# Fitting a nanobody to ribosomal protein uS17

An exposed beta sheet poses a mixed chemical problem. Greasy side chains that favor burial sit beside charged and polar groups, which need new hydrogen-bond partners if a binder displaces their water. The target here, the bacterial small ribosomal subunit protein uS17, offers such a surface, bordered by loops.

Target sequence: MPRKRLTGIVVSDKMDKTVVVAVEKLVQHPLYKKYVKRTKKYHAHDERNECKIGDVVEIEETRPLSKTKRWRVVRIIQRFEPERVVKEKEDIQEEIEAVEGKGGVES

Starting nanobody: QVQLQESGGGLVQPGGSLRLSCAASGDTLSLIHMGWYRQSPGKQRELVATIDSLGIPRHVYSVKGRFTISRENAKNAWYLQMNSLKPEDTGVYYCHAIDMYSRESWGQGTQVTVSS

Computed backbone of the complex, before any changes:
Amino acid sequence: MPRKRLTGIVVSDKMDKTVVVAVEKLVQHPLYKKYVKRTKKYHAHDERNECKIGDVVEIEETRPLSKTKRWRVVRIIQRFEPERVVKEKEDIQEEIEAVEGKGGVES
Amino acid sequence: QVQLQESGGGLVQPGGSLRLSCAASGDTLSLIHMGWYRQSPGKQRELVATIDSLGIPRHVYSVKGRFTISRENAKNAWYLQMNSLKPEDTGVYYCHAIDMYSRESWGQGTQVTVSS
Repeated sequence: MPRKRLTGIVVSDKMDKTVVVAVEKLVQHPLYKKYVKRTKKYHAHDERNECKIGDVVEIEETRPLSKTKRWRVVRIIQRFEPERVVKEKEDIQEEIEAVEGKGGVES
Repeated sequence: QVQLQESGGGLVQPGGSLRLSCAASGDTLSLIHMGWYRQSPGKQRELVATIDSLGIPRHVYSVKGRFTISRENAKNAWYLQMNSLKPEDTGVYYCHAIDMYSRESWGQGTQVTVSS
């Protein structure tokens, strides 16, 4: 029986052999019947510590590895080189801070 | 799955600017990751910039500060603003997308030529 696979974006890579993957799902609004996106975060096993923040990965359901870790990374669909990922992470933090400032004022 | 169409390529002098557009059609709500690749003559296709569904852009080091990826959700489109163009930026630029089902889609490419 095939295990569930999900596609998402790595949002944290600070833990040993574990990444946090943000997975978007389409959920039908019960009243309006339109689909909306909802984000859920998963802890996924990354045995070789290969995933970096911003990578697009595929995760697969597995037996429980811990209380919160029931998924493993099976494929990196899109990655940056480690040096570029590090510099891009710094730039993303600056852009997030700028967007949060604007969004808080003009929303 | 989505269909992607690039536009905005052309011939430009060094130091000039171009804005590439990628229009998506089909199952666009499923997209989670969008980007631009380029392929220079004699080289492999390489990543240039990405933007995810959270709106977080990422640029490779060689274009950082010169190129800016952005998206316009209302039009199912994303853009690559290319400033301070160099001859090394010459190549075919492809838009790229990944959806929530791990499906990748590519455009047909648009030529960018930077020369005197």

All structures and binding changes here are a model's predictions, not measurements. Residues are numbered sequentially along each chain, without an antibody numbering scheme, and CDR1, CDR2 and CDR3 are the binder's variable loops. Each step makes substitutions in the best design so far and is judged against it.

## CDR1 and CDR2 near target V56 and F80

Step 1. Would a variant with H33->N in CDR1 and P57->K in CDR2 outcompete the starting design?

Prediction: Yes, plausibly it would, and both are carried forward. Binder N33 keeps histidine's contact with target V56 and adds a hydrogen bond to target Q78. Binder K57 meets target E88 and bonds to it backbone to backbone, where proline, which lacks a backbone NH, had no stable partner. Binder L54 also gains target I9. Either substitution could be responsible.

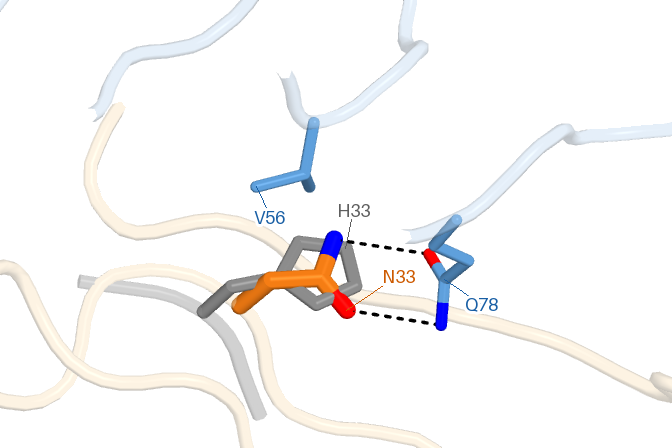
Binder H33->N beside target V56 and Q78, with the old side chain gray, the new one orange and target residues blue. Only one of the repeated predictions is pictured each time, with dashes for its possible hydrogen bonds; the text follows the consensus of the predictions, so the two can differ.

Step 2. Does T50->I with G55->S, both in CDR2, improve affinity?

Prediction: No, affinity is about steady, so neither is kept. The pose shifts, but binder I50 rests against target F80 as threonine did, and position 55 loses only a glancing contact with target D91. The greasier side chain brings no evident benefit in this pairing.

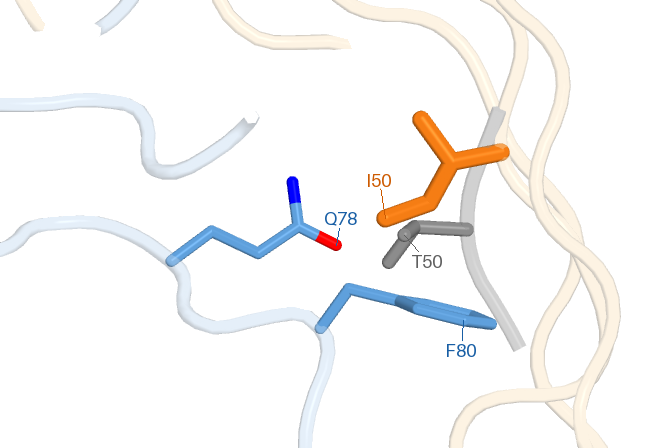
Binder T50->I beside target Q78 and F80.

## The loops around target E24 and L26

Step 3. Would you expect L29->F, S53->I and S102->R, one in each CDR, to destabilise the complex?

Prediction: Yes, it is likely much less stable, and the set is discarded. Previously, binder L29 lay against target L26 and K37, while binder S53 and S102 hydrogen-bonded to target E24 and T7, respectively. Bulky replacements may not fit where the serines sat, but the variant cannot be placed reliably enough to tell.

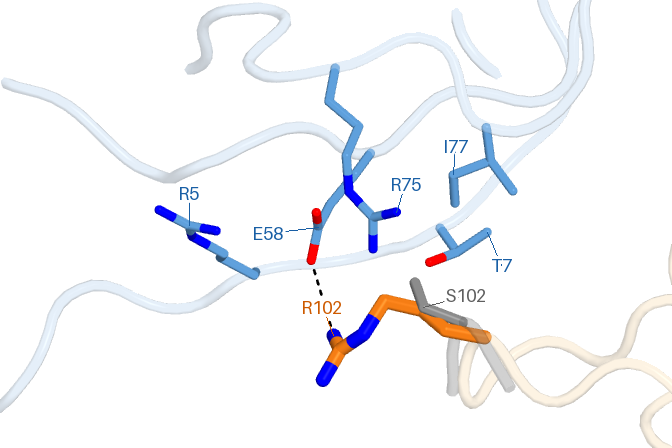
Binder S102->R with target R5, T7, E58, R75 and I77.

Step 4. What is your verdict on L29->F and N33->T in CDR1 with Y101->W in CDR3: help, hindrance or neither?

Prediction: A hindrance, so none is kept. Binder F29 retains leucine's contacts and adds target Y35 and V36. However, binder T33 loses the hydrogen bond to target Q78, W101 only grazes target T7, and binder L54 leaves target I9. These losses may outweigh the added packing.

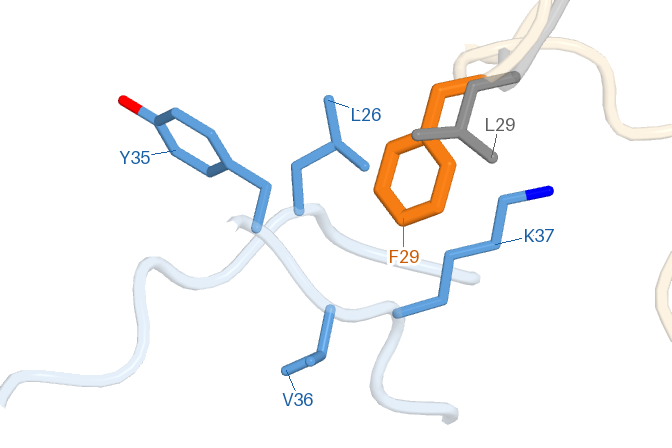
Binder L29->F among target L26, Y35, V36 and K37.

Step 5. True or false: with S53->Y and H59->M in CDR2, the nanobody binds less well than the best design so far?

Prediction: True, far less well, and both are dropped. Binder S53 had hydrogen-bonded to target E24, whereas H59 only brushed target V85, V86 and E88. No trustworthy pose emerges. Crowding at position 53 would fit both this result and step 3, though neither tests it alone.

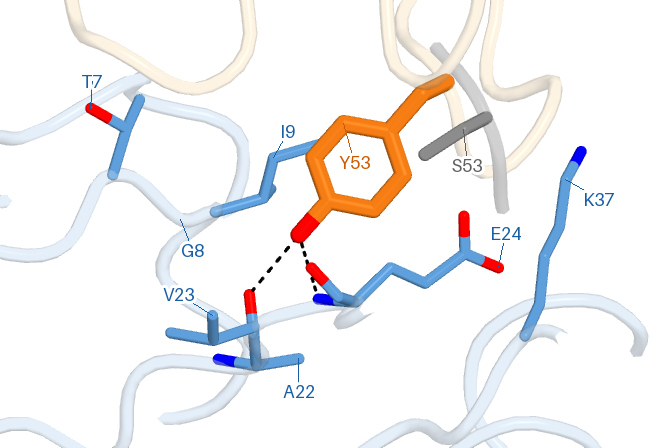
Binder S53->Y near target I9, A22, E24 and K37.

Step 6. Does I98->Q with M100->Y, both in CDR3, reduce the binder's hold?

Prediction: Yes, the hold is greatly reduced, and the pair is set aside. Binder I98 had covered target V56, I77 and Q78, while M100 lay on target E24 and L26, its backbone bonded to target T7. The new arrangement is uncertain. Either a polar amide on a greasy patch or a rigid ring replacing a flexible chain could be costly.

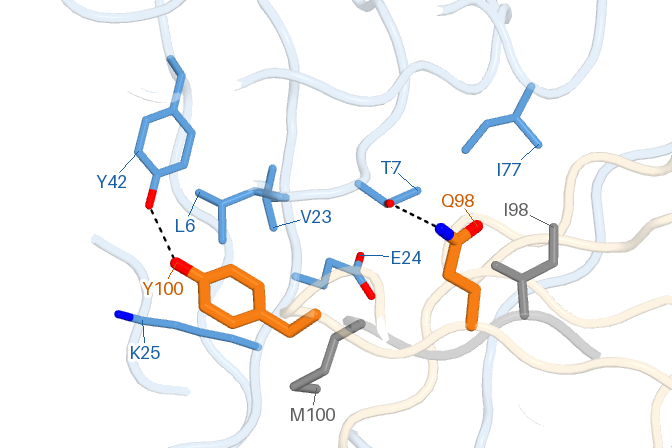
Binder I98->Q and M100->Y near target T7, E24, K25 and I77.

## CDR2 from target I9 to F80

Step 7. Would the D52->N variant outcompete the best design so far?

Prediction: Plausibly not; they look evenly matched, and D52 stays. Both side chains touch target I9 and have similar shapes, which suggests that the negative charge matters little here.

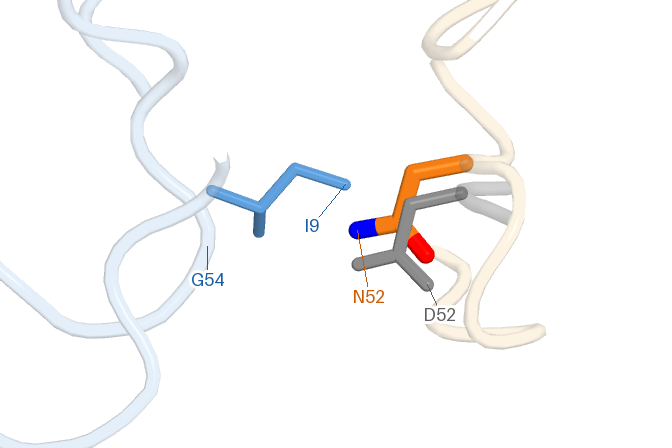
Binder D52->N beside target I9 and G54.

Step 8. Can you tell whether L54->F improves affinity?

Prediction: Yes, affinity improves, and F54 is carried forward. Leucine contacted target I9; in a shifted pose, phenylalanine also reaches target A22, E24 and T39. Its broad, flat ring probably covers these neighboring strands more fully.

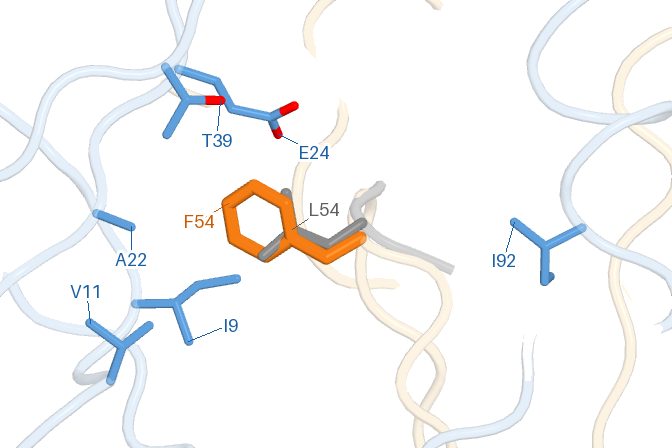
Binder L54->F with target I9, A22, E24 and T39.

Step 9. Would you expect F54->I, I56->S and R58->K together to destabilise the complex?

Prediction: Yes, it is likely destabilised, so all are discarded. The pose shifts, and binder I54 gives up the ring's contacts, merely skimming target V11. Binder position 56 still lacks a regular partner, and K58 meets target F80 as arginine did. Losing the ring is a plausible cause, although it is not isolated.

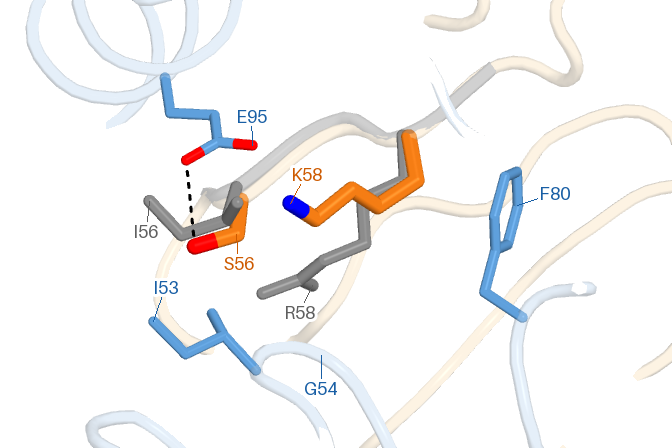
Binder R58->K and I56->S near target I53, G54 and F80, with the old binder overlaid on the new pose.

Step 10. Are D52->N, I56->M and R58->N together a help, a hindrance or neither?

Prediction: A help, and all are carried forward. Binder M56 reaches target I53 and F80, where isoleucine had no lasting contact. Binder N58 stays against target F80 and adds a hydrogen bond to its backbone, while N52 remains on target I9. As the pose shifts, binder T50 bonds to target Q78, and framework residues L47 and V60 leave target F80, the former for target P82. Since D52->N alone was neutral, positions 56 and 58 are the likelier contributors.

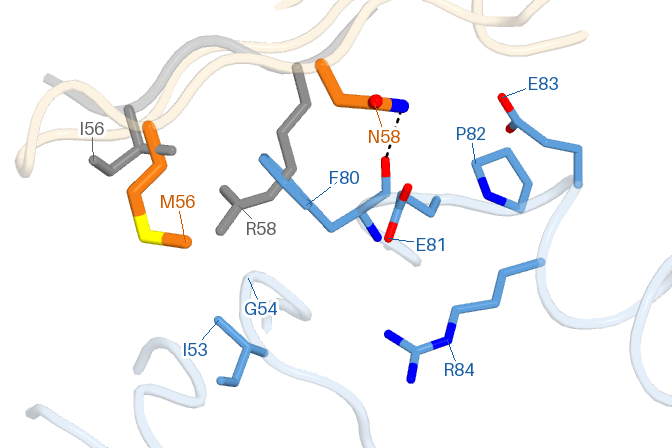
Binder R58->N and I56->M near target I53, F80, E81 and P82.

## CDR residues along the target's strands

Step 11. True or false: N52->F in CDR2 with S102->D in CDR3 weakens binding?

Prediction: True, it binds less well, and neither is kept. Binder F52 extends from target I9 to T7 and G8. Binder D102 trades serine's hydrogen bonds with target T7 for bonds to target K4 and Y42 and a salt bridge with target K40. These attractive contacts belong to a different pose, so they cannot simply be added to the old interface.

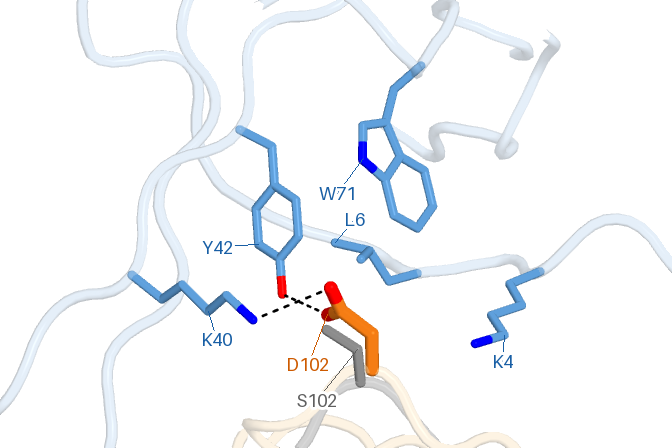
Binder S102->D near target K4, K40 and Y42, with the old binder overlaid on the new pose.

Step 12. Does I32->L in CDR1 loosen the binder's hold?

Prediction: Yes, the hold is sharply reduced, so I32 stays. Isoleucine leaned on target E24, but leucine finds no consistent partner. Binder F54 also loses target T39, and binder M100 loses target K25. Moving a side-chain branch seems enough to disturb packing in the other loops.

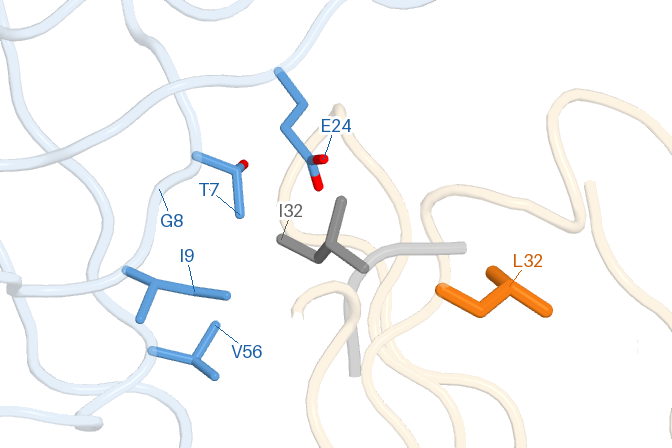
Binder I32->L near target T7, I9, E24 and V56.

Step 13. Would L29->D in CDR1 let the variant outcompete the best design so far?

Prediction: Plausibly not; they look level, and L29 remains. Aspartate still touches target L26, although the backbone hydrogen bond to target K37 disappears. This position apparently does not require a hydrophobic side chain.

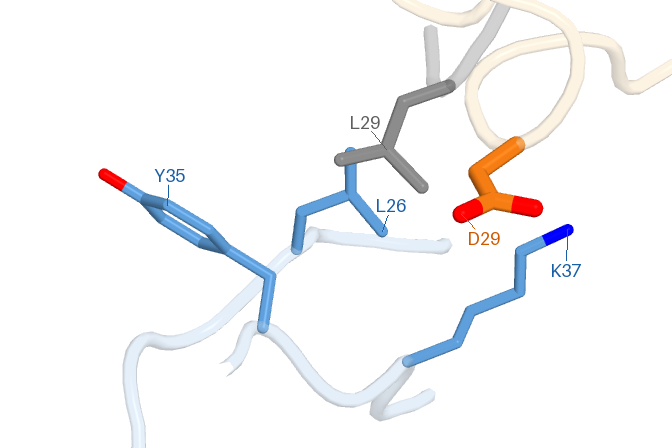
Binder L29->D beside target L26, Y35 and K37.

Step 14. Does I98->T in CDR3 raise affinity?

Prediction: No, affinity drops, and I98 is retained. Threonine hydrogen-bonds to target Q78 but gives up packing against target V56, I77 and Q78. Among other rearrangements, binder T50 and H96 lose their own bonds to target Q78. The new polar contact probably cannot repay these losses.

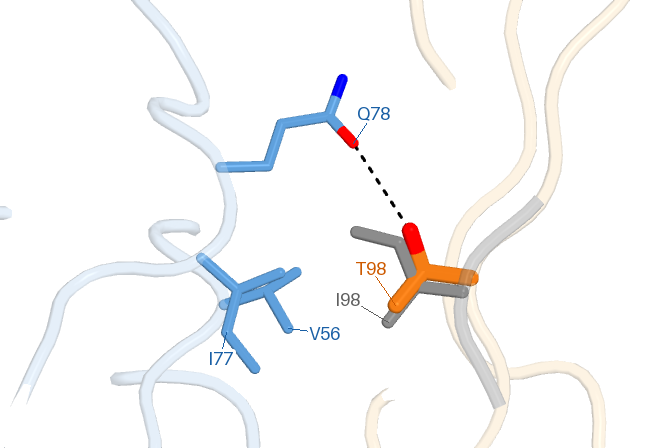
Binder I98->T against target V56, I77 and Q78.

Step 15. Would you expect I32->T in CDR1 to destabilise the complex?

Prediction: Yes, it is likely destabilised, so the substitution is dropped. The side chain's contact moves from target E24 to I9. Threonine branches next to the backbone, as isoleucine does, which may explain why it costs less than leucine despite being smaller and polar.

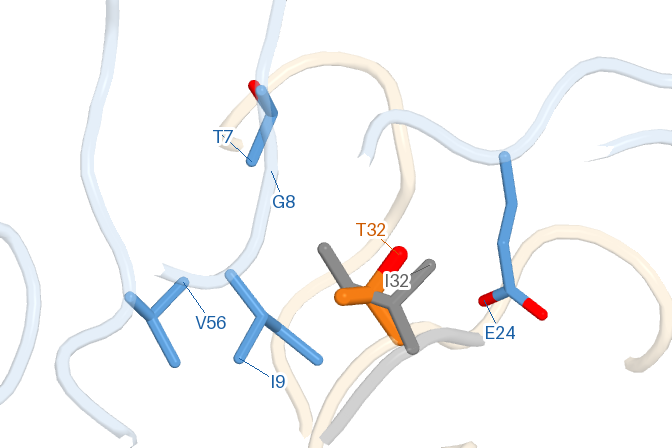
Binder I32->T near target T7, I9, E24 and V56.

Step 16. How would you judge I98->L in CDR3: help, hindrance or neither?

Prediction: A hindrance, and I98 stays. Leucine keeps target V56 and I77 but misses Q78. Binder L29 gains packing with target K37, yet binder T50 loses target Q78 and F80, and binder I32 loses target E24. Shape appears to matter here alongside hydrophobicity.

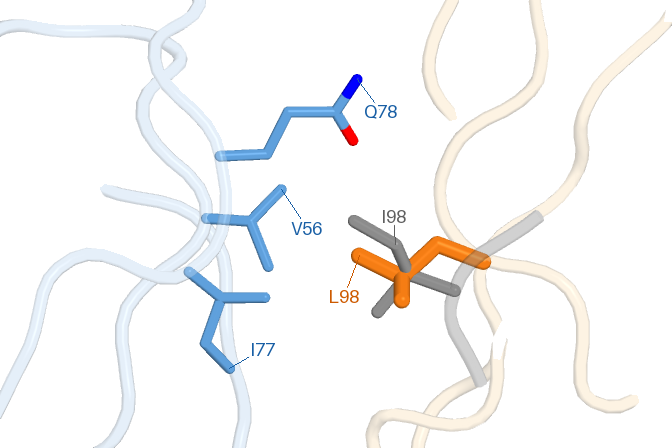
Binder I98->L against target V56, I77 and Q78.

## Polar contacts at target F80 and T7

Step 17. True or false: with K57->I and N58->K in CDR2, the nanobody no longer binds as well?

Prediction: False; it binds about as well, and the best design so far is unchanged. Binder position 57 only grazes target F80 either way. Binder K58 still lies against that residue but exchanges the bond to its backbone for packing and a salt bridge with target E81. Binder H96 loses its bond to target Q78. Gains and losses may roughly cancel.

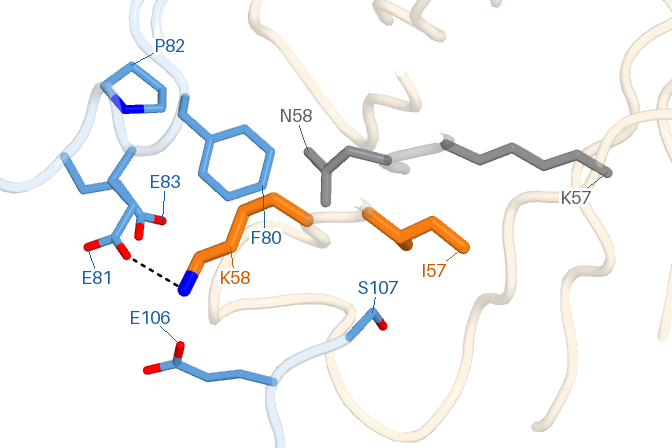
Binder N58->K and K57->I near target F80, E81, P82 and E83.

Step 18. Does S102->N in CDR3 reduce the binder's hold?

Prediction: Yes, the hold is reduced, and S102 is retained. Serine bonded to target T7 through both backbone and side chain; asparagine rests on target I77 instead. Binder E104 loses target I77, and binder T50 and H96 lose their bonds to target Q78. The longer amide probably cannot reproduce the small hydroxyl's geometry.

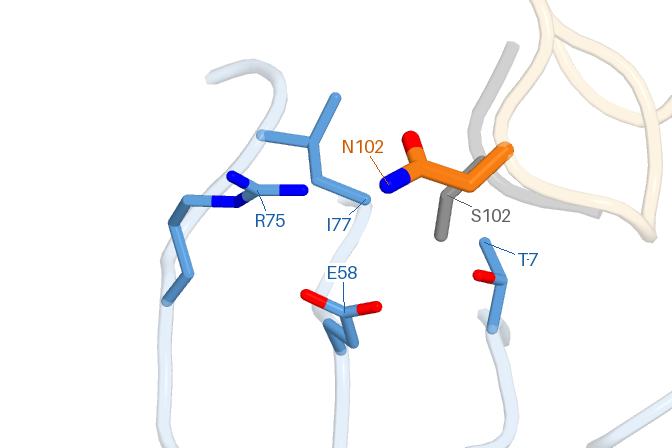
Binder S102->N with target T7, E58, R75 and I77.

## The whole interface

The best design overall comes from step 10 and carries H33->N, D52->N, L54->F, I56->M, P57->K and R58->N. It is predicted to bind far better than the starting nanobody, and its interface is modelled with confidence.

Final sequence: QVQLQESGGGLVQPGGSLRLSCAASGDTLSLINMGWYRQSPGKQRELVATINSFGMKNHVYSVKGRFTISRENAKNAWYLQMNSLKPEDTGVYYCHAIDMYSRESWGQGTQVTVSS

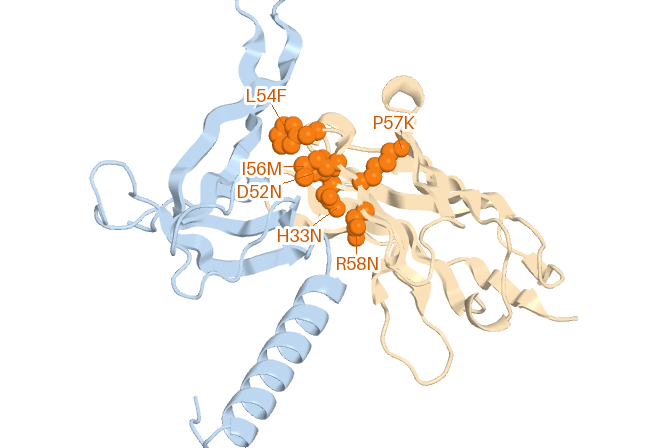
The final complex, with the target pale blue, the binder pale orange and side chains that differ from the start as orange spheres.

The predictions favor closely fitted hydrophobic side chains over the target's strands. Single substitutions give the clearest evidence: an aromatic ring at binder position 54 across target I9, A22, E24 and T39, isoleucine at 98 on target V56, I77 and Q78, and isoleucine at 32 beside target E24. They also favor a small serine at binder position 102, bonded to target T7.

With less certainty, because the substitutions came in groups, they favor binder S53 bonded to target E24, N33 on target V56, flexible M56 against target I53 and F80, and M100 across target E24 to L26. There appears to be latitude at binder position 29 (leucine or aspartate), 52 (aspartate or asparagine) and 58 (asparagine or lysine).

The predictions argue against larger residues at binder positions 53 and 102, against polar replacements at 32 and 98, and even against exchanging either of those isoleucines for leucine.